Engineer: The starting design is a nanobody, and its target is an anti-sigma factor antagonist, or possibly one domain of it.

Target sequence: MSFRVQREGPRVQLSGTVEHASAVAAREALVRALDGLSGEVVLELSGLESASSVSISVLLRVMAEADRRKLELRLESMPRRLFEMARVSGLDSILPIESLSG

Starting nanobody: QVQLVESGGGSVQPGGSLRLSCVVSGYTSGIKYIGWFRQVPGKGLEWVSGITWKTGTTYYADSVKGRFTISQDNAKNTVYLQMNSLKPEDTAMYYCAAIGPSPSGSGVSFYWGKGTQVTVSS

This is the structural model for those sequences.
């Protein structure tokens, strides 16, 4: 089970599955994808299939790093299952969620 | 700056109980939420429970619901995690974290403690 991080300019796509075994690698790949960026950055999530406490924690860590770098990170096309995880965790109003997907 | 200090960790047998404390100090005006997270070496950080700062609405991961209780003492700026019916799977380093909108309005501010170890073994 695996994830993929792809970057095109200020858009970073995270897809696949993030679990306990891959969470550190996923966080590190996302942080590296922020290298050299400035201003607004979009983290596109439509392909993310996991919706767990681990997935939310990875997103929180990446957003905190983006804030440290003075980047304006937005979350785009968040899958509804992941959004529901954020909502039941009480984090839905804190996260910079731009849009949801299907 | 916000500082968080966890305490209350230790070793217990399966079925035992521990109460973790998280003392929050410093510049707290931007905090919206305090969360407990846990991490086993080599694995990802896992959200466990959360509470809205001062207003006290509580949230729990399914894996701990019914066994753990998060609470806060507003007068002491302290958040607690009462952990009952502990299982070996609960063994981890436990961190509290303060979370809120970035002052710049563009992201999330996130402050961590150093963690407190919980070990559940026979």
């Amino acid at each position: 089970m695996s994830f993929r991080v792809q970057r095109e300019g200020p858009r970073v796509q995270l897809s696949g599955t993030v679990e306990h075994a891959s969470a550190v690698a996923a966080r590190e790949a996302l942080v590296r994808a922020l290298d050299g960026l400035s201003g607004e950055v979009v983290l596109e999530l439509s392909g993310l299939e996991s919706a767990s406490s681990v997935s939310i924690s990875v997103l929180l860590r990446v957003m905190a790093e983006a804030d440290r770098r003075k980047l304006e990170l937005r979350l785009e096309s968040m899958p509804r299952r992941l959004f529901e995880m954020a909502r039941v965790s009480g984090l839905d109003s804190i996260l910079p969620i731009e849009s949801l997907s299907g | 700056q916000v500082q968080l200090v966890e305490s209350g960790g230790g070793s217990v047998q399966p079925g035992g109980s521990l109460r973790l404390s998280c003392v929050v100090s410093g510049y707290t005006s931007g905090i919206k939420y305090i969360g407990w997270f846990r991490q086993v070496p080599g694995k990802g950080l896992e959200w466990v429970s959360g509470i809205t700062w001062k207003t006290g609405t509580t949230y729990y991961a399914d894996s701990v619901k019914g066994r753990f209780t998060i609470s806060q003492d507003n007068a002491k700026n302290t958040v607690y995690l009462q952990m009952n019916s502990l299982k070996p799977e609960d063994t981890a380093m436990y961190y509290c974290a303060a979370i809120g909108p970035s002052p710049s309005g563009s992201g999330v501010s996130f402050y961590w403690g150093k963690g407190t170890q919980v070990t559940v073994s026979s």

How does it sit?

Analyst: With residues numbered sequentially along each chain, the nanobody's framework, including Phe37, Leu45 and Trp47, lies against the target helix bearing Ser53, Ser57 and Leu60. Tyr33 of CDR1 and Tyr59 of CDR2 meet the target around Ser89 and Gly90, while CDR3 reaches toward its Asp67 and Glu72. All structures and effects here come from comparing computer predictions of the interface, and none is measured.

Engineer: Each round alters the template, the best design so far. What does proline in place of Ser106 in CDR3 do?

Analyst: It is predicted to be tolerated, with no real gain, so the template stays. Serine rests against the target's Glu72, and proline keeps that contact while also reaching Arg74. The extra packing seems to count for little.

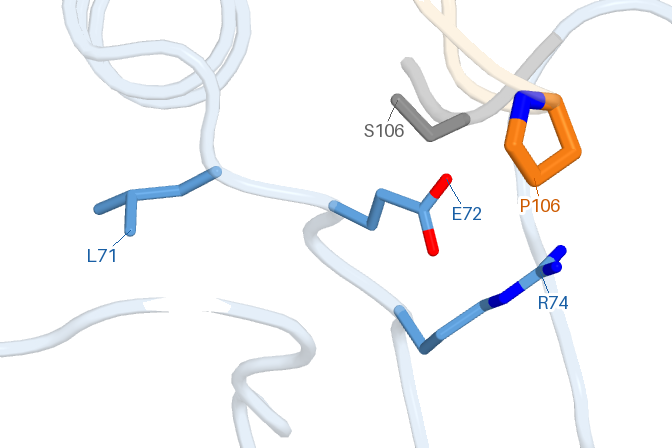
Proline in place of Ser106 near target Glu72 and Arg74, with the old side chain gray, the new one orange and target residues blue. Here and below, any dashes link polar atoms that lie close in one sampled model; the text goes by what most predictions agree on, which may be fewer bonds.

Engineer: And glycine in place of Tyr33, with arginine in place of Ser109 in CDR3?

Analyst: The calculation strongly disfavors the pair and finds no reliable pose. In the template, Tyr33 hydrogen-bonds to the backbone of target Ser89 and covers Gly90, Leu91 and Ile94, whereas Ser109 only grazes target Asp67. Losing the ring is the likelier cause, though the changes are not separated.

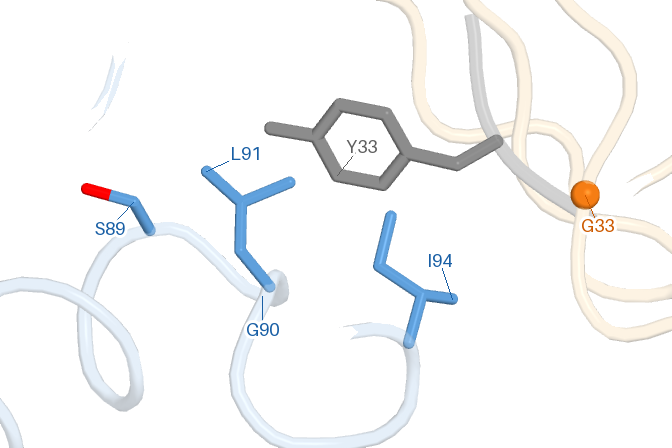
Glycine in place of Tyr33, with target Ser89, Gly90, Leu91 and Ile94.

Engineer: What about threonine in place of both Gly105 and Ser106?

Analyst: This is predicted to be advantageous and becomes the template. Gly105 has no stable contact, but Thr105 hydrogen-bonds to the target's Asp67 and packs against Lys70 and Glu72. Thr106 adds backbone and side-chain hydrogen bonds to that Glu72, and the nanobody's Ser104 now bonds to target Lys70. Threonine offers a hydroxyl on a branched side chain, which plausibly suits this charged patch, but the two changes share the credit.

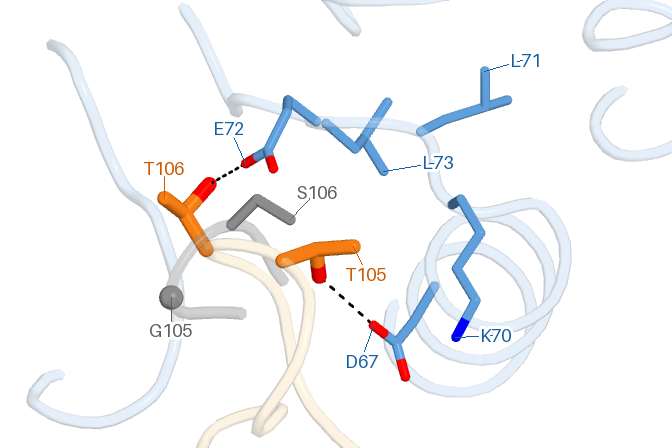
Threonine in place of Gly105 and Ser106, with target Asp67, Lys70 and Glu72.

Engineer: Next comes aspartate in place of Tyr59, with glycine in place of Ser102 in CDR3.

Analyst: The predicted damage is large, and both are dropped. Aspartate hydrogen-bonds to the target's Ser89 but gives up the tyrosine's packing on Gly90, and glycine loses the serine's bond to target Asp67. The pose shifts, and the nanobody's Tyr33 comes away from Ser89 and Gly90. The new bond apparently cannot make up for all that.

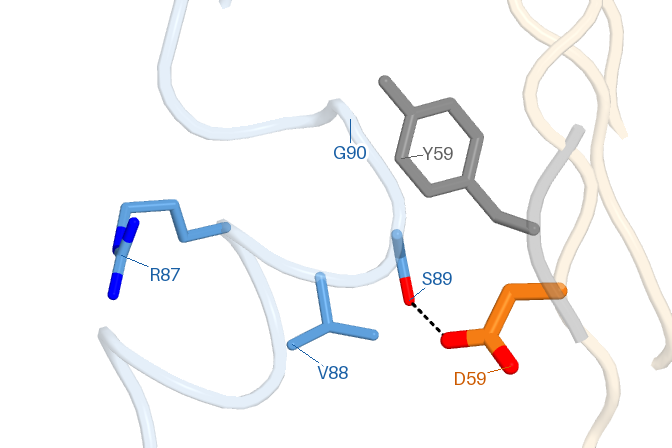
Aspartate in place of Tyr59, with target Val88, Ser89 and Gly90.

Engineer: How do asparagine in place of Ser102 and isoleucine in place of Thr105 fare?

Analyst: They are disfavored, so the template stands. Asparagine preserves the hydrogen bond to target Asp67, but isoleucine, with no hydroxyl, makes no lasting contact. The nanobody's Ser104 and Ser109 also lose their bonds to target Lys70 and Asp67, which suggests that the loop's polar contacts depend on one another.

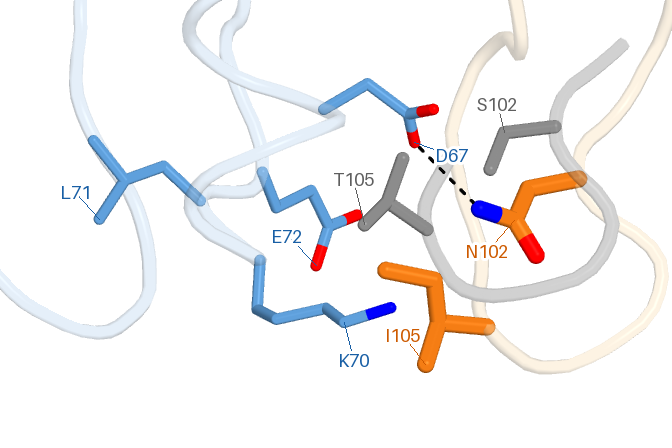
Isoleucine in place of Thr105 and asparagine in place of Ser102, with target Asp67, Lys70 and Glu72.

Engineer: Suppose we take arginine in place of Tyr59 and glutamate in place of Ser104.

Analyst: That is predicted to be damaging and is not kept. Arginine packs on the target's Val88 and Ser89, leaving Gly90. Glutamate could in principle pair with target Lys70, yet it merely rests against it where serine makes a hydrogen bond. The framework's Trp47 also loses packing and a hydrogen bond at target Ser53.

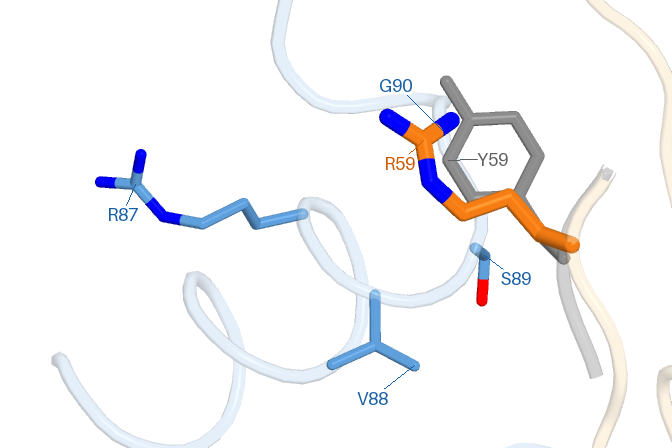
Arginine in place of Tyr59, with target Val88, Ser89 and Gly90.

Engineer: What of threonine in place of Tyr33, plus tyrosine in place of Phe110 in CDR3?

Analyst: The calculation disfavors them heavily, and with no trustworthy pose the template is unchanged. Threonine is probably too short to span the target from Ser89 to Ile94 as tyrosine does. Phe110 sits on the target's Leu60 and Ala64, a nonpolar surface where an added hydroxyl might also be unwelcome.

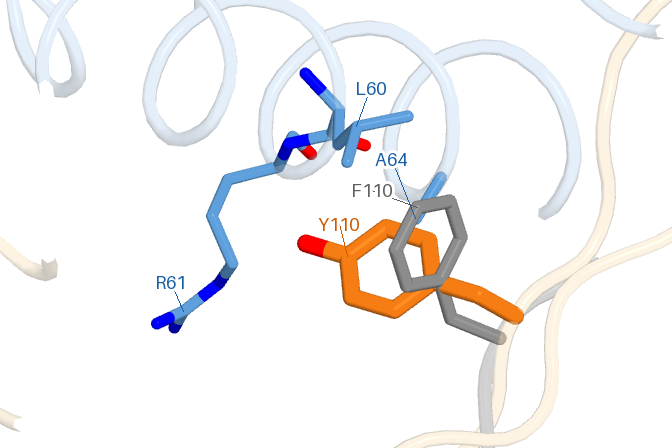
Tyrosine in place of Phe110, with target Leu60, Arg61 and Ala64.

Engineer: And lysine in place of Ser109, alone?

Analyst: It is neutral in the calculation and is not adopted. The serine's hydrogen bond to target Asp67 becomes a salt bridge, so one polar contact seems simply to replace another of similar worth.

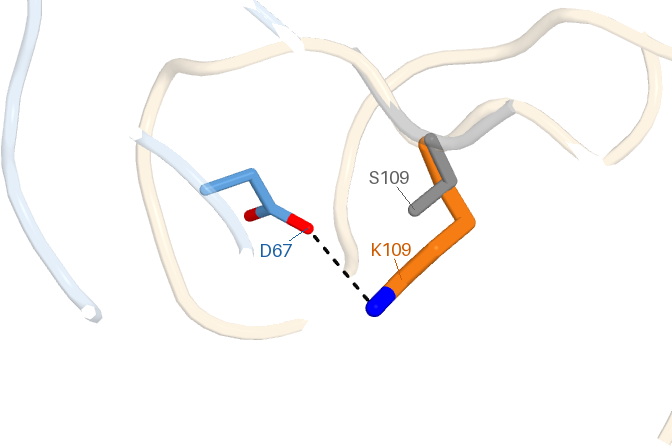
Lysine in place of Ser109, with target Asp67.

Engineer: This round has arginine in place of Thr105 and tyrosine in place of Ser109.

Analyst: The pair is predicted to be tolerated, leaving the template as it is. Arginine keeps only the packing on target Lys70, and tyrosine finds no regular partner, so both positions lose their bonds to target Asp67. The nanobody's Ile99 gains packing on target Ile94, but the contacts do not really explain why the losses cost so little.

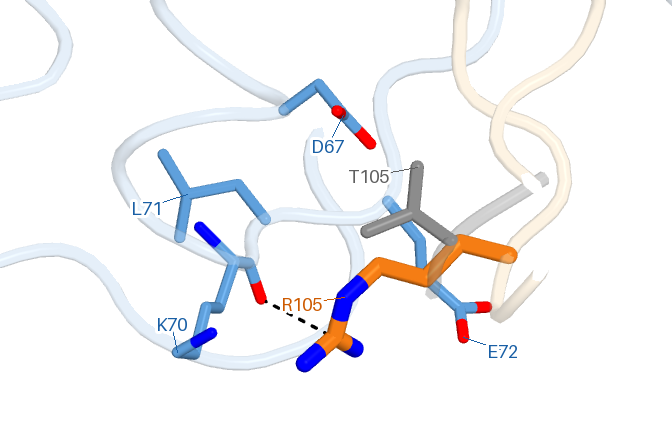
Arginine in place of Thr105, with target Asp67, Lys70 and Glu72.

Engineer: What happens with histidine in place of Tyr33 and glycine in place of Ser102?

Analyst: They are disfavored and set aside. Histidine still covers the target's Gly90, Leu91 and Ile94 but lacks the bond to the Ser89 backbone. Gly102 hardly meets target Asp67, and the nanobody's Thr105 loses its bond there as Ser104 picks one up. A pose survives, unlike with glycine or threonine at position 33, hinting that a ring supplies part of what tyrosine offers.

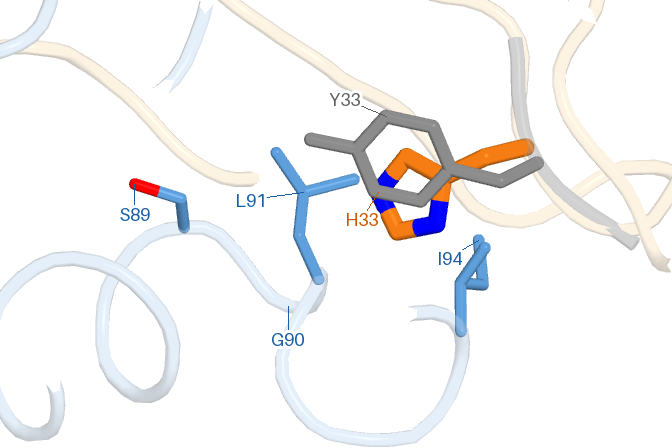
Histidine in place of Tyr33, with target Ser89, Gly90, Leu91 and Ile94.

Engineer: Then arginine in place of Lys32 in CDR1, with serine in place of Thr105?

Analyst: The prediction is that they are damaging, so neither stays. Arginine packs on target Ile94, which lysine only brushes. Serine retains a hydroxyl yet loses the bond to target Asp67 and nearly all the packing on Lys70 and Glu72. Threonine's methyl group may help seat that hydroxyl.

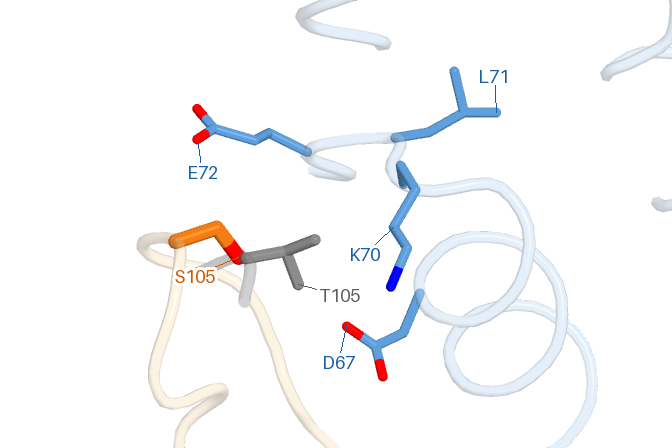
Serine in place of Thr105, with target Asp67, Lys70 and Glu72.

Engineer: Consider glycine in place of Tyr33, isoleucine in place of Tyr59 and tyrosine in place of Ser109.

Analyst: These are strongly disfavored and discarded, with no dependable pose. Both rings that cover the target's Ser89 and Gly90 are gone, which probably matters most, since Tyr109 is part of an earlier tolerated pair.

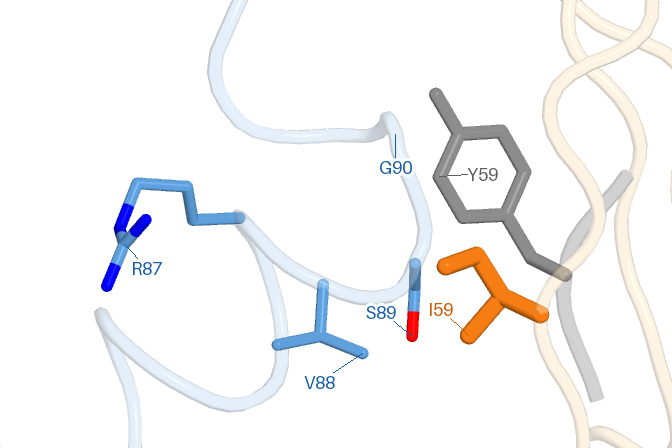
Isoleucine in place of Tyr59, with target Val88, Ser89 and Gly90.

Engineer: How about phenylalanine in place of Tyr59, leucine in place of Thr106 and aspartate in place of Ser109?

Analyst: The calculation disfavors the set, and the template holds. Phenylalanine keeps the packing on target Ser89 and Gly90 and adds Val88. Leucine still touches target Glu72 but without threonine's hydrogen bonds, and aspartate puts a negative charge beside target Asp67. The CDR3 changes therefore look the more likely culprits.

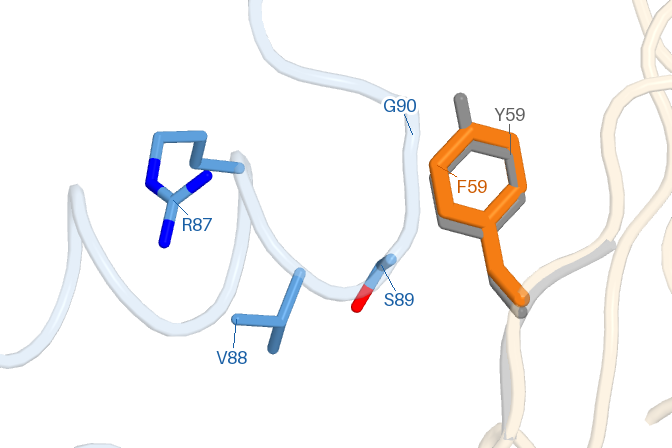
Phenylalanine in place of Tyr59, with target Val88, Ser89 and Gly90.

Engineer: What does isoleucine in place of Val108 in CDR3 do?

Analyst: It is favored by the calculation and carried forward. Valine packs on the target's Ile94, while isoleucine also reaches Leu60 and Met63. The extra carbon appears to fill this hydrophobic patch better, even though the nanobody's Ser109 loses its bond to target Asp67. Here the gain belongs to a single change.

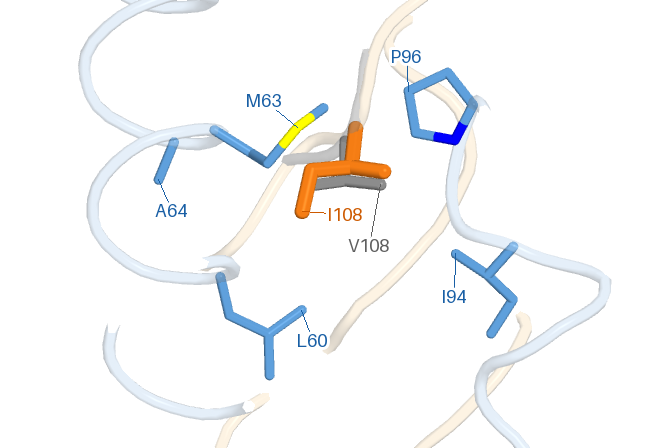
Isoleucine in place of Val108, with target Leu60, Met63 and Ile94.

Engineer: Now take asparagine in place of Thr52 in CDR2, with glutamine in place of Gly100 and lysine in place of Ser109 in CDR3.

Analyst: Together they are predicted to be advantageous, and all enter the template. Positions 52 and 100 have no consistent target contact before or after. Where serine now only skims target Asp67, lysine packs against it and forms a salt bridge, despite the like charge of target Lys70 nearby. That is the most visible gain, but lysine alone is neutral on the previous template, so the credit cannot be assigned.

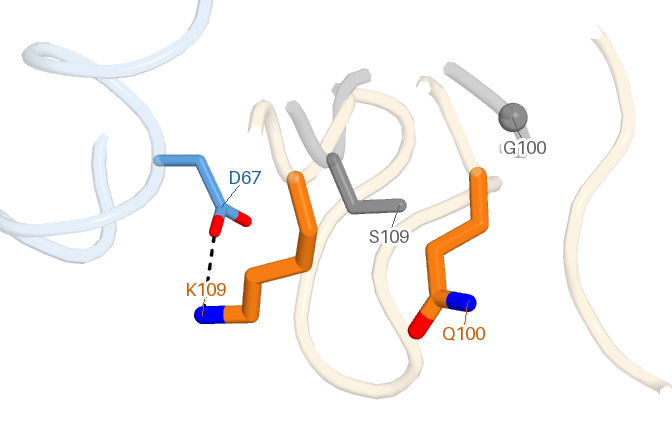
Lysine in place of Ser109 and glutamine in place of Gly100, with target Asp67.

Engineer: And glutamate in place of Tyr33, tyrosine in place of Ile99 and tryptophan in place of Phe110?

Analyst: They are predicted to be severely damaging, yield no credible pose and are left out. Glutamate would bring a charge to the target's nonpolar Leu91 and Ile94. Ile99 and Phe110 both pack on target Leu60, where larger side chains might crowd each other. Any of these could be responsible.

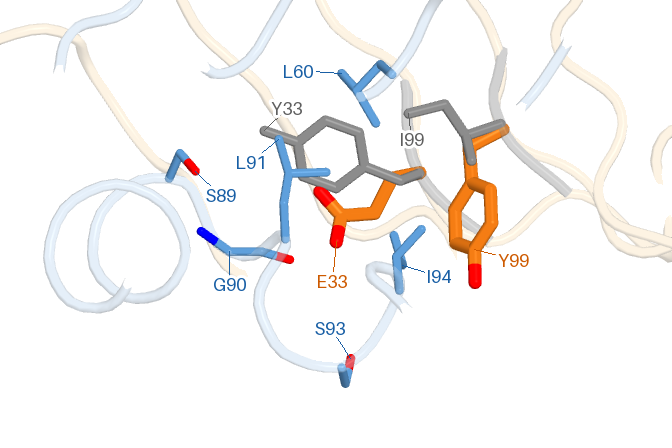
Glutamate in place of Tyr33 and tyrosine in place of Ile99, laid onto the template's pose, with target Leu60, Ser89, Leu91 and Ile94.

Engineer: What about arginine in place of Lys32 with glutamate in place of Ser102?

Analyst: The pair is disfavored and not retained. Arginine packs on target Ile94 just as lysine does in this template. Glutamate swaps a hydrogen bond to target Asp67 for a like charge beside it, and the nanobody's Ser104 and Thr105 lose their bonds to target Lys70 and Asp67. Repulsion is a reasonable guess at the cause.

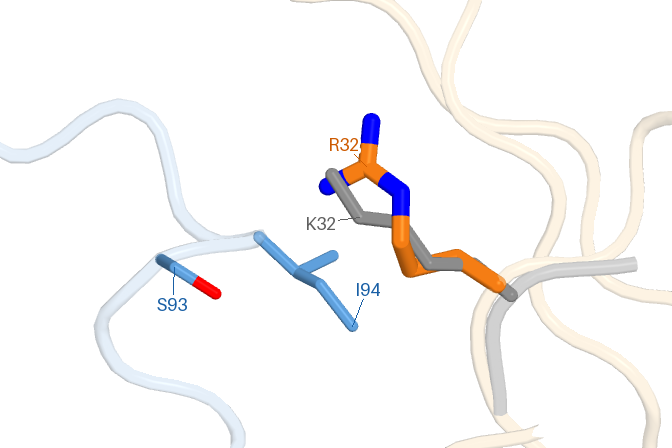
Arginine in place of Lys32, with target Ser93 and Ile94.

Engineer: Which design comes out best overall?

Analyst: The one carrying Asn52, Gln100, Thr105, Thr106, Ile108 and Lys109. The calculation favors it over the start by a wide margin and models its interface confidently.

Final nanobody: QVQLVESGGGSVQPGGSLRLSCVVSGYTSGIKYIGWFRQVPGKGLEWVSGINWKTGTTYYADSVKGRFTISQDNAKNTVYLQMNSLKPEDTAMYYCAAIQPSPSTTGIKFYWGKGTQVTVSS

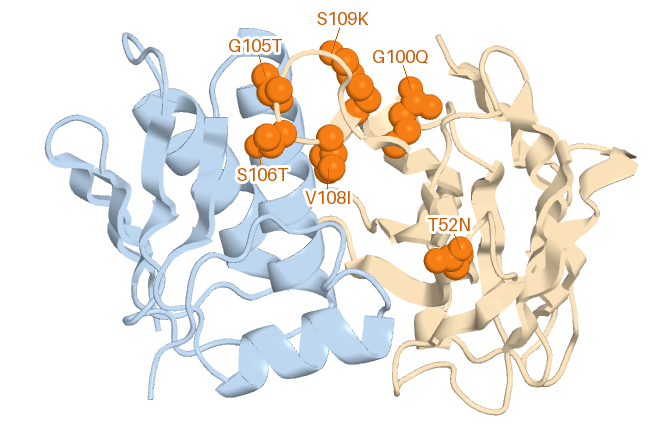
The whole final complex, with the target pale blue, the nanobody pale orange and side chains that differ from the start as orange spheres.

Engineer: So what does this target want from a binder?

Analyst: The predictions favor aromatic cover from Ser89 to Ile94 on the target, supplied by the nanobody's Tyr33 and Tyr59. Every variant lacking either is disfavored, though always alongside other changes. The hydrophobic patch at target Leu60, Met63 and Ile94 suits Ile99, Ile108 and Phe110, with isoleucine preferred to valine at 108. The unaltered framework, notably Phe37, Leu45 and Trp47, provides the base against the target's Ser53 to Leu60.

At the target's charged Asp67, Lys70 and Glu72, the predictions favor small hydroxyl side chains in CDR3, namely Ser102, Ser104, Thr105 and Thr106, with room for lysine at 109. They argue against acidic residues beside Asp67, small or charged replacements for the two tyrosines and, less certainly, purely hydrocarbon side chains that give up the threonines' hydrogen bonds.